Engineer: The target is an MmcQ-like protein from Actinomycetota: MIDANALRAVCLDFPGATEEFPFPRHPDVSTFKVGGKIFALTTLTDTPLTVSLKCEPELAERLRAAHPEVVPGYHLNKRHWNTVSLDGDLPDRLVLDMIEDSYDLVVASLPKAQRLLLDWPGEGRA

The starting binder is a nanobody: EVQLVESGGGVVQPGRSLRLSCAASGFTISDYTMHWVRQAPGKGLEWIGNIFGEGDTDYNPSLKSLVTISRDDSTNTLYLQMNSLRAEDTAIYYCARGNDEDVDYDDPAYWGKGTLVTVSS

Co-folded model of the target and the binder:
């Protein structure tokens, strides 16, 4: 089971990832961004812990049908976003795959110049 | 400078339709969730709906059958189509810019000055 510290660490380990709090009326909502775009959103202090992630629309529907922990994105475009509860029976590997898929979708939407900066040799990757 | 300018308000008879416009400048409208919100005399703010960056819409369930939000990216303009207007639709109508293209937290950073719609016989 992924806890809040692990969730935060996984999100920040992606190239170019930053944590921001852009909602003054919801100051405890963490957004994890790449190239200025949100790829993950969570309130790390909530119980149960959830994370909202971008997903291809057809896959999002299949994940919701297969897993009660996966619901339409809370305060997000529900065609493209799921909210995932981390206190259930989801395998950690599936959650980590969903986080990576969200990051990849957002990166694919960035201008080419920004994508090239993320691929810069020696940027924190082994 | 971010600016939002609503127009198209005025006096309209009950049962008629009206389209409001919101001209945006200083940013690209499709990069942000855009909202329509209204305030009737003596009432609080009532969220009407939003349009996300890629064009999907979401509506207040009580208004869903009466309103349509659309956008023209070539003119950077947001629209609100209102049908079958009634006296209770009398309000100041605001457009507002959200903080991201996919997020609809009711926490917009930028608001227009509003346009008054009066539904009166």
């Amino acid at each position: 089971m992924i806890d809040a510290n692990a969730l935060r660490a996984v999100c920040l380990d992606f190239p170019g990832a930053t944590e921001e709090f852009p909602f003054p009326r919801h100051p405890d909502v963490s957004t994890f961004k790449v190239g200025g775009k949100i790829f993950a959103l969570t309130t790390l202090t909530d119980t149960p812990l959830t994370v909202s992630l971008k997903c291809e629309p057809e896959l999002a529907e299949r994940l919701r049908a297969a897993h009660p922990e996966v619901v339409p994105g809370y305060h997000l475009n529900k065609r493209h976003w799921n909210t995932v509860s981390l206190d259930g029976d989801l395998p950690d590997r599936l959650v980590l795959d969903m986080i990576e898929d969200s990051y990849d979708l957002v990166v694919a939407s960035l201008p080419k110049a920004q994508r090239l900066l993320l691929d810069w040799p020696g940027e924190g990757r082994a | 400078e971010v600016q939002l300018v609503e127009s198209g308000g005025g006096v309209v008879q009950p049962g008629r339709s009206l389209r409001l416009s919101c001209a945006a400048s200083g940013f690209t409208i499709s990069d942000y969730t855009m909202h329509w919100v209204r305030q009737a005399p003596g009432k609080g703010l009532e969220w009407i709906g939003n349009i996300f960056g890629e064009g999907d819409t979401d509506y207040n369930p009580s208004l869903k059958s009466l309103v349509t939000i659309s956008r023209d990216d070539s003119t950077n303009t947001l629209y609100l189509q209102m049908n079958s207007l009634r006296a209770e639709d009398t309000a100041i109508y605001y457009c507002a810019r959200g903080n991201d293209e996919d997020v609809d937290y009711d926490d917009p950073a930028y608001w227009g000055k509003g346009t008054l719609v009066t539904v009166s016989s």

How does it sit?

Analyst: Mostly against target loops. With each chain numbered sequentially, not by an antibody scheme, the binder's CDR2 residues Phe52, Glu54 and Asp56 meet target Leu76, Asn77, Arg79 and His80. CDR3 positions 99 to 107 cover a hydrophobic patch around target Phe23 and pair acidic side chains with target Arg25, Lys37 and Lys54. All structures and binding changes here are computed, not measured.

Engineer: Phe52Glu/Tyr105Val/Asp106Ser: keep or toss?

Analyst: Toss; predicted binding worsens greatly. The starting design, our reference, rests Phe52 on target Leu76 and Asn77, spreads Tyr105 over target Phe23, His26, Val29, Leu41 and His75, and pairs Asp106 with target Arg25. The new design has no reliable pose. Losing two aromatic rings may matter, but no swap can be singled out.

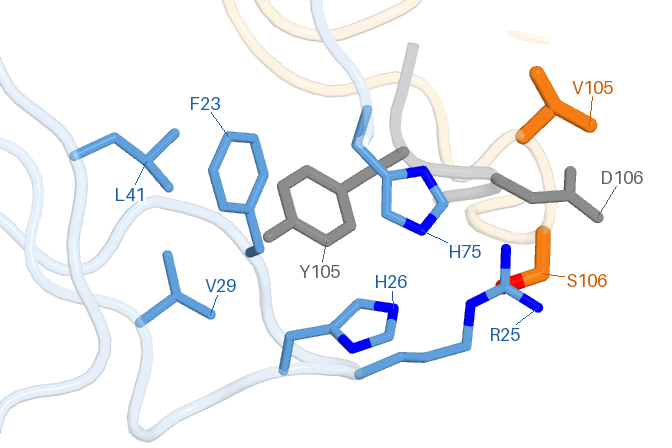
Tyr105Val and Asp106Ser are overlaid on the reference pose near target Phe23, Arg25 and His75, with old side chains gray, new ones orange and target residues blue. The close-ups each come from a single predicted structure, whose polar contacts are dashed; the text goes by what most predictions agree on, which may be fewer bonds.

Engineer: Tell me plainly whether Asn99Val/Asp100Leu/Asp106Met helps or harms.

Analyst: It helps predicted binding, and this design becomes the reference. Val99 keeps the contact with target Phe23 and adds Pro22, while Leu100 reaches both as well as Ile38. Met106 gives up the salt bridge to target Arg25. Elsewhere, binder Glu54 gains a bridge to target Lys54, and binder Glu101 loses one to Lys37. Better hydrophobic coverage plausibly outweighs the losses, though the credit belongs to the set.

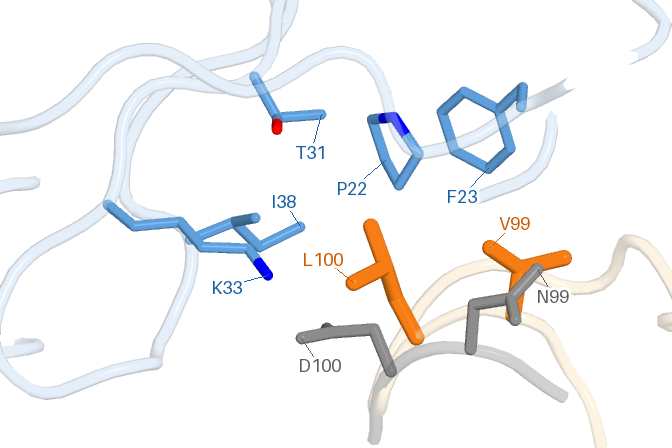
Asn99Val and Asp100Leu are shown with target Pro22, Phe23 and Ile38.

Engineer: Tell me if Phe52Ser/Asp56Tyr/Asp102Arg compromises binding.

Analyst: Yes, predicted binding is severely compromised. In the reference, Asp56 forms a salt bridge with target Arg79, and Asp102 with target Lys54. This design removes both acids and the Phe52 ring, and cannot be placed with confidence. Arginine near a lysine could add repulsion.

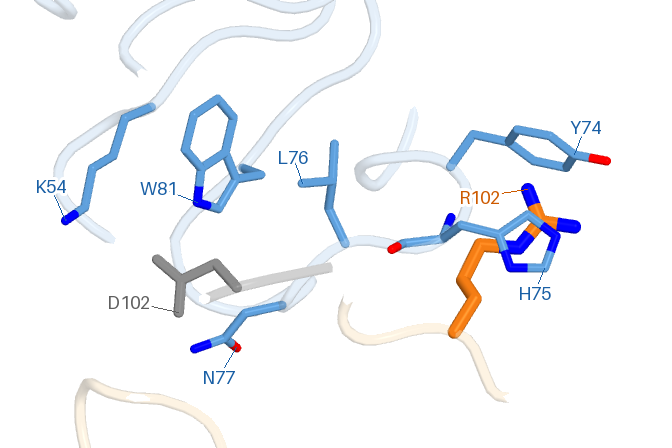
Asp102Arg is overlaid on the reference pose near target Lys54, Asn77 and Trp81.

Engineer: Does Phe52Asn/Asp102Asn/Asp104Glu improve binding, or is it a liability?

Analyst: It's a major predicted liability. Two swaps look mild, but one neutralizes Asp102 and the other lengthens Asp104, which hydrogen-bonds to target His75. The ring against target Leu76 goes too. Without a dependable pose, their effects remain unclear.

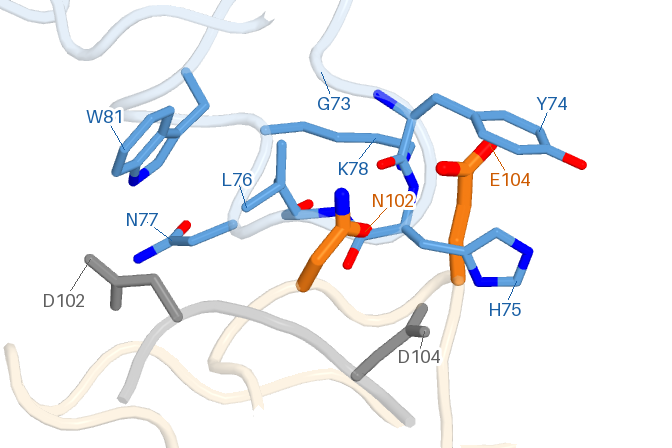
Asp102Asn and Asp104Glu are overlaid on the reference pose near target His75, Asn77 and Trp81.

Engineer: What does Asp56Asn do to the strength of the complex?

Analyst: It is predicted to weaken it. Asn56 still hydrogen-bonds to target Asn77 and touches Arg79, but loses the Arg79 salt bridge and a hydrogen bond to His80. The amide is nearly the same size as the acid, so charge is the likely difference.

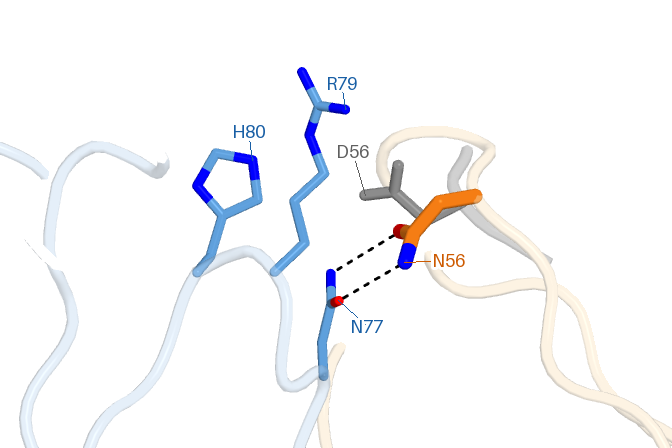
Asp56Asn is shown with target Asn77, Arg79 and His80.

Engineer: Good or bad for binding: Asp102Leu?

Analyst: Very bad, by prediction. Besides pairing with target Lys54, Asp102 hydrogen-bonds to target Trp81 and, backbone to backbone, to Asn77. No trustworthy pose emerges with leucine, whose side chain can form neither salt bridges nor hydrogen bonds. This spot appears to need a polar partner.

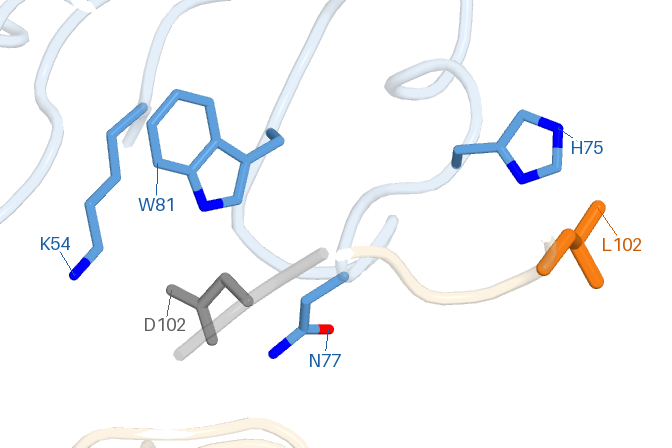
Asp102Leu is overlaid on the reference pose near target Lys54, Asn77 and Trp81.

Engineer: Val103Leu/Tyr105Leu/Pro108Phe: keep or toss?

Analyst: Toss; computed binding falls sharply. In the reference, Val103 lies against target Phe23 and Leu76, Tyr105 lies against Phe23 and His75, and Pro108 has no persistent contact. The new arrangement is uncertain, but all three replacements are hydrophobic, so that property alone seems insufficient.

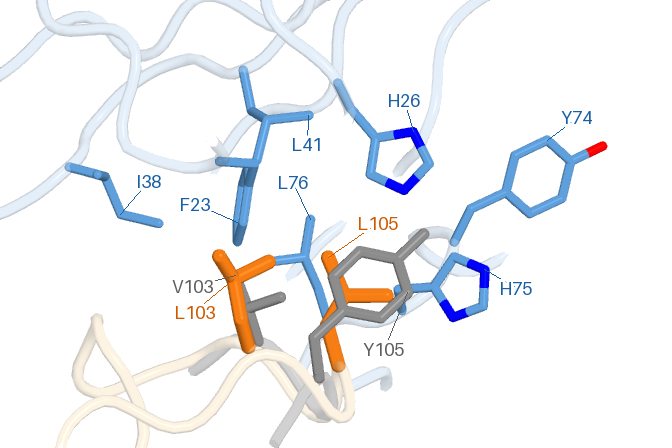
Val103Leu and Tyr105Leu are shown with target Phe23, His75 and Leu76.

Engineer: Tell me plainly whether Glu101Pro helps or harms.

Analyst: It helps, in the prediction, and joins the reference. Glu101 hydrogen-bonds to the backbone of target Ile38, whereas Pro101 makes no lasting contact. Binder Tyr105 regains target His26, but binder Asp31 loses a salt bridge to target Lys37, and binder Asp102 loses its Asn77 packing and Trp81 hydrogen bond. The contacts don't explain the gain; proline may stiffen CDR3 in a useful shape.

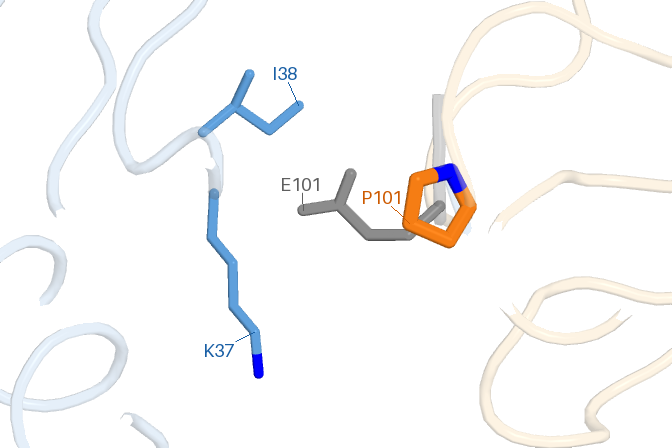
Glu101Pro is shown with target Lys37 and Ile38.

Engineer: Tell me if Asp56Asn compromises binding in this new reference.

Analyst: Yes, modelled binding suffers again. Asn56 keeps only its hydrogen bond to target Asn77. Binder Glu54 picks up a salt bridge with target Arg79, but that apparently cannot replace the one from position 56.

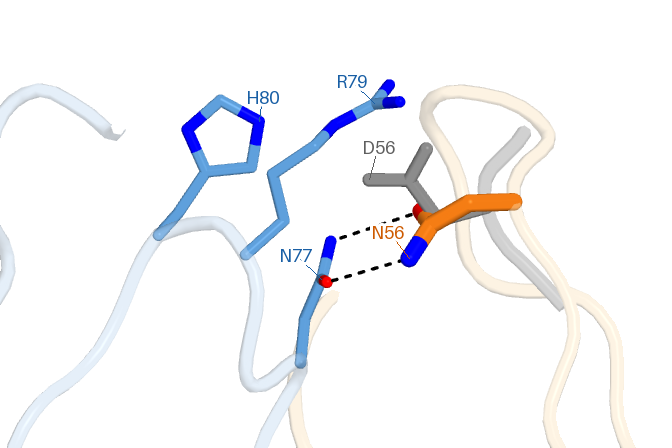
Asp56Asn is shown beside target Asn77, Arg79 and His80.

Engineer: Does Glu54Arg/Val99Thr/Tyr105Ala improve binding, or is it a liability?

Analyst: It's predicted to be a serious liability. The swaps reverse the charge facing target Lys54, put a hydroxyl by target Pro22 and Phe23, and remove the ring touching Phe23, His26 and His75. Any could hurt, and there is no credible pose to examine.

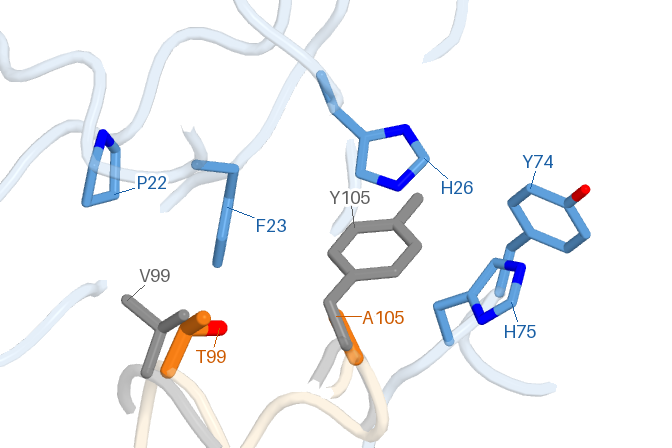
Tyr105Ala and Val99Thr are overlaid on the reference pose near target Pro22, Phe23 and His75.

Engineer: What does Asp56Gly do to the strength of the complex?

Analyst: It greatly weakens the modelled complex. Glycine keeps no stable hold on target Asn77 or Arg79. Asparagine at least preserves the Asn77 hydrogen bond and costs less, which suggests that both the bond and the charge contribute.

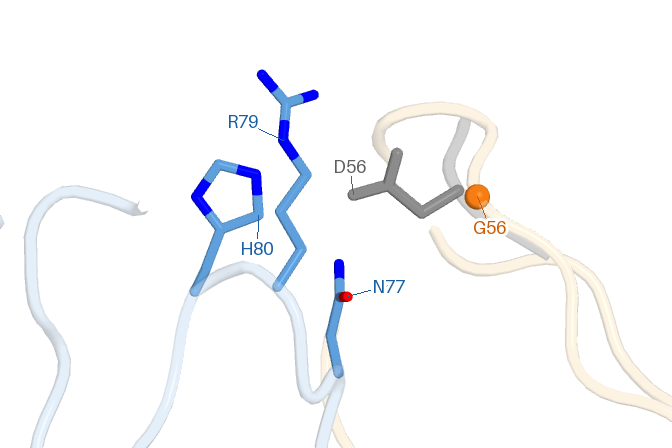
Asp56Gly is shown with target Asn77, Arg79 and His80.

Engineer: Good or bad for binding: Glu54Asp/Val103Leu/Asp104Ile?

Analyst: Bad, with a large predicted loss. The acid reaching target Lys54 gets shorter, the side chain against target Phe23 and Leu76 gets larger, and the partner of target His75 turns nonpolar. The pose is unresolved, so a poorer fit is only an inference.

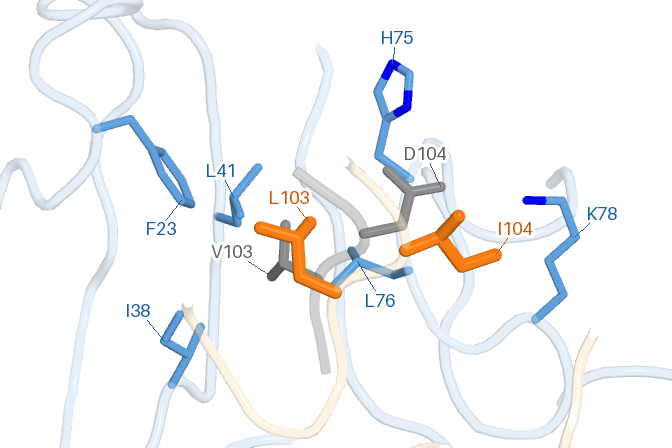
Val103Leu and Asp104Ile are shown with target Phe23, His75 and Leu76.

Engineer: Glu54Phe: keep or toss?

Analyst: Toss; expected binding is far worse. The ring touches target Lys54 and His80, but glutamate's salt bridge to the first and hydrogen bond to the second are gone. Packing seems a poor substitute for polar pairing here.

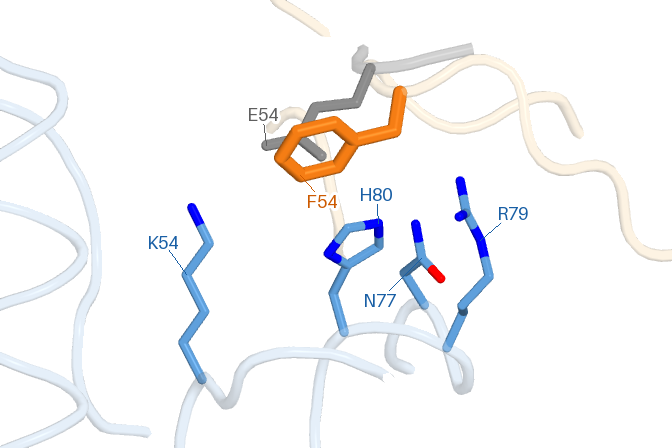
Glu54Phe is shown with target Lys54, Arg79 and His80.

Engineer: Tell me plainly whether Asp104Asn helps or harms.

Analyst: Neither, really; predicted binding is about the same, so the reference keeps Asp104. Asn104 retains the backbone hydrogen bond and packing with target His75 but drops the other hydrogen bond, while binder Val103 gains contact with target Leu41. The charge at 104 looks dispensable.

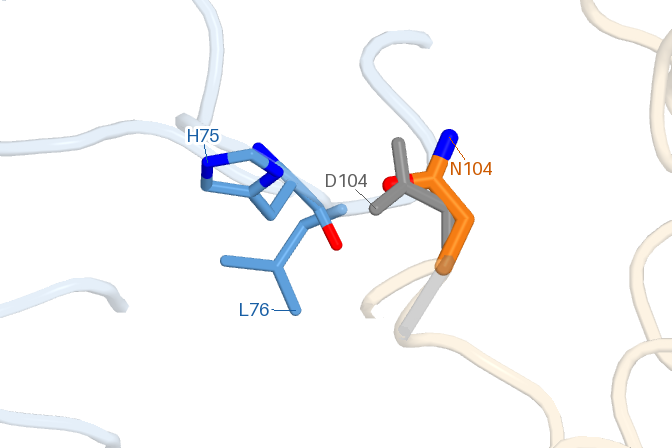
Asp104Asn is shown with target His75 and Leu76.

Engineer: Tell me if Val99Asn/Asp102Gly/Pro108Lys compromises binding.

Analyst: Yes, badly, according to the prediction. In the reference, Val99 touches target Pro22 and Phe23, Asp102 touches Trp81, and Pro108 now touches Arg25. This design has no convincing placement. Glycine might loosen the loop, lysine might repel Arg25, and asparagine is less hydrophobic than valine, but the causes can't be separated.

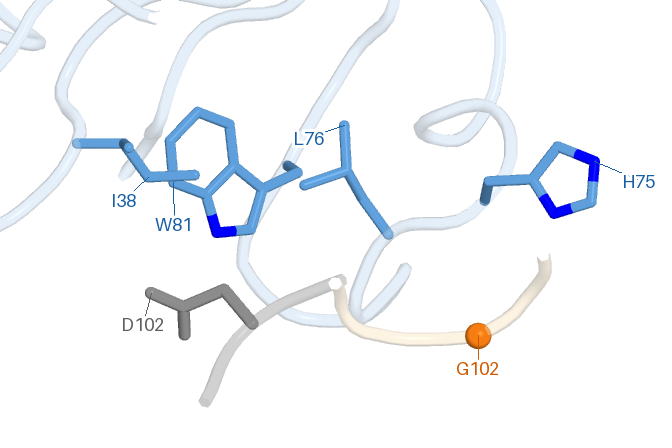
Asp102Gly is overlaid on the reference pose near target Leu76 and Trp81.

Engineer: Does Asp104Tyr improve binding, or is it a liability?

Analyst: It's a large liability in the computation. Tyr104 keeps the backbone bond to target His75 and adds contact with Leu76, but the other His75 hydrogen bond goes, as does binder Asp56's packing against target Arg79. Asparagine loses that hydrogen bond harmlessly, so bulk is the likelier problem.

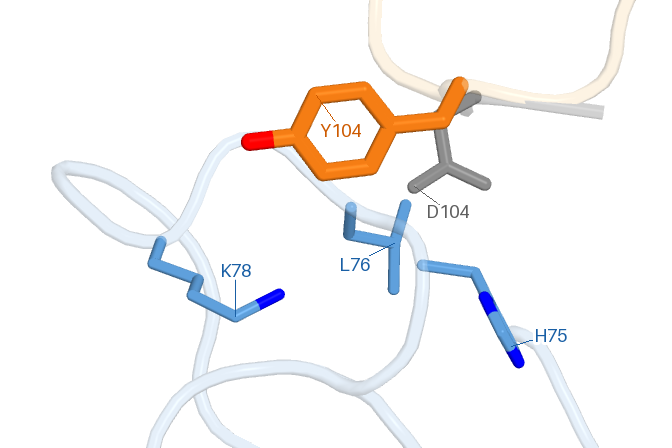
Asp104Tyr is shown with target His75, Leu76 and Lys78.

Engineer: What does Phe52His do to the strength of the complex?

Analyst: It is expected to weaken it drastically. Phe52 lies against target Leu76 and Asn77, and with histidine no reliable pose remains. A smaller, more polar ring probably cannot supply the same hydrophobic packing.

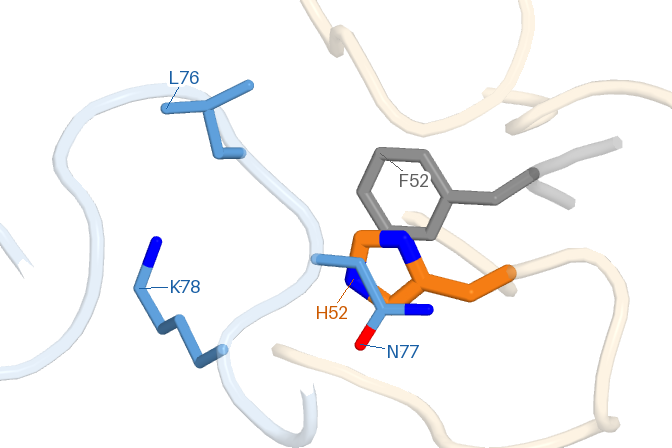
Phe52His is shown with target Leu76, Asn77 and Lys78.

Engineer: Good or bad for binding: Asp104Thr?

Analyst: Bad, though the predicted loss is smaller than with tyrosine. Thr104 still touches target His75 and hydrogen-bonds to its backbone, while binder Asp56 again stops packing against target Arg79. Branching close to the backbone may shift the loop, though the contacts don't settle that.

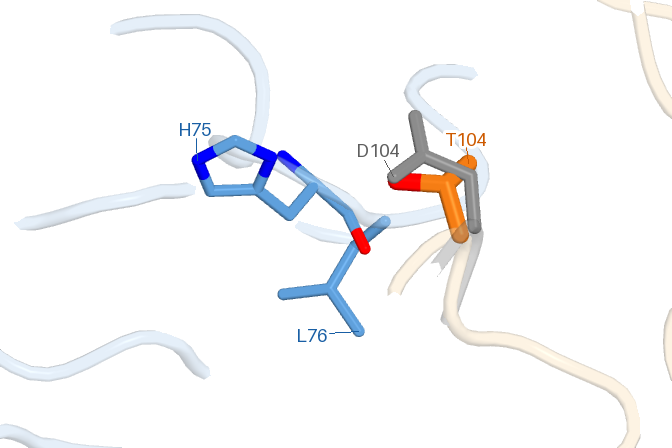
Asp104Thr is shown with target His75 and Leu76.

Engineer: Which design is best overall?

Analyst: The one carrying Asn99Val/Asp100Leu/Glu101Pro/Asp106Met. It is predicted to bind far better than the start, with moderate confidence in its interface. Its sequence is: EVQLVESGGGVVQPGRSLRLSCAASGFTISDYTMHWVRQAPGKGLEWIGNIFGEGDTDYNPSLKSLVTISRDDSTNTLYLQMNSLRAEDTAIYYCARGVLPDVDYMDPAYWGKGTLVTVSS

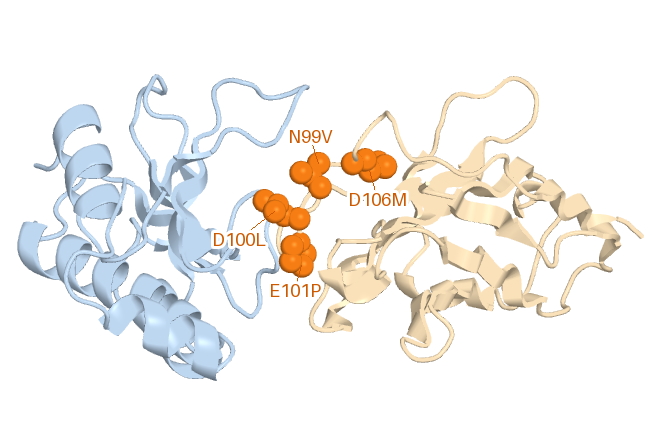
The whole final complex shows the target in pale blue and the binder in pale orange, with side chains that differ from the start as orange spheres.

Engineer: What does this target want from a binder?

Analyst: In CDR2, the predictions favor Phe52 against target Leu76 and Asn77, Glu54 facing target Lys54 and His80, and Asp56 facing target Asn77 and Arg79. Single swaps support all three. In CDR3, they favor Asp102 beside target Asn77 and Trp81, and aspartate or asparagine at 104 against target His75.

They also favor proline at binder position 101, and hydrophobic cover around target Phe23 from Val99, Leu100, Val103 and Tyr105, although the evidence for those four comes only from combined swaps. They argue against removing the acids at 54 and 56, a more polar ring at 52, leucine at 102, and bulky or beta-branched side chains at 104.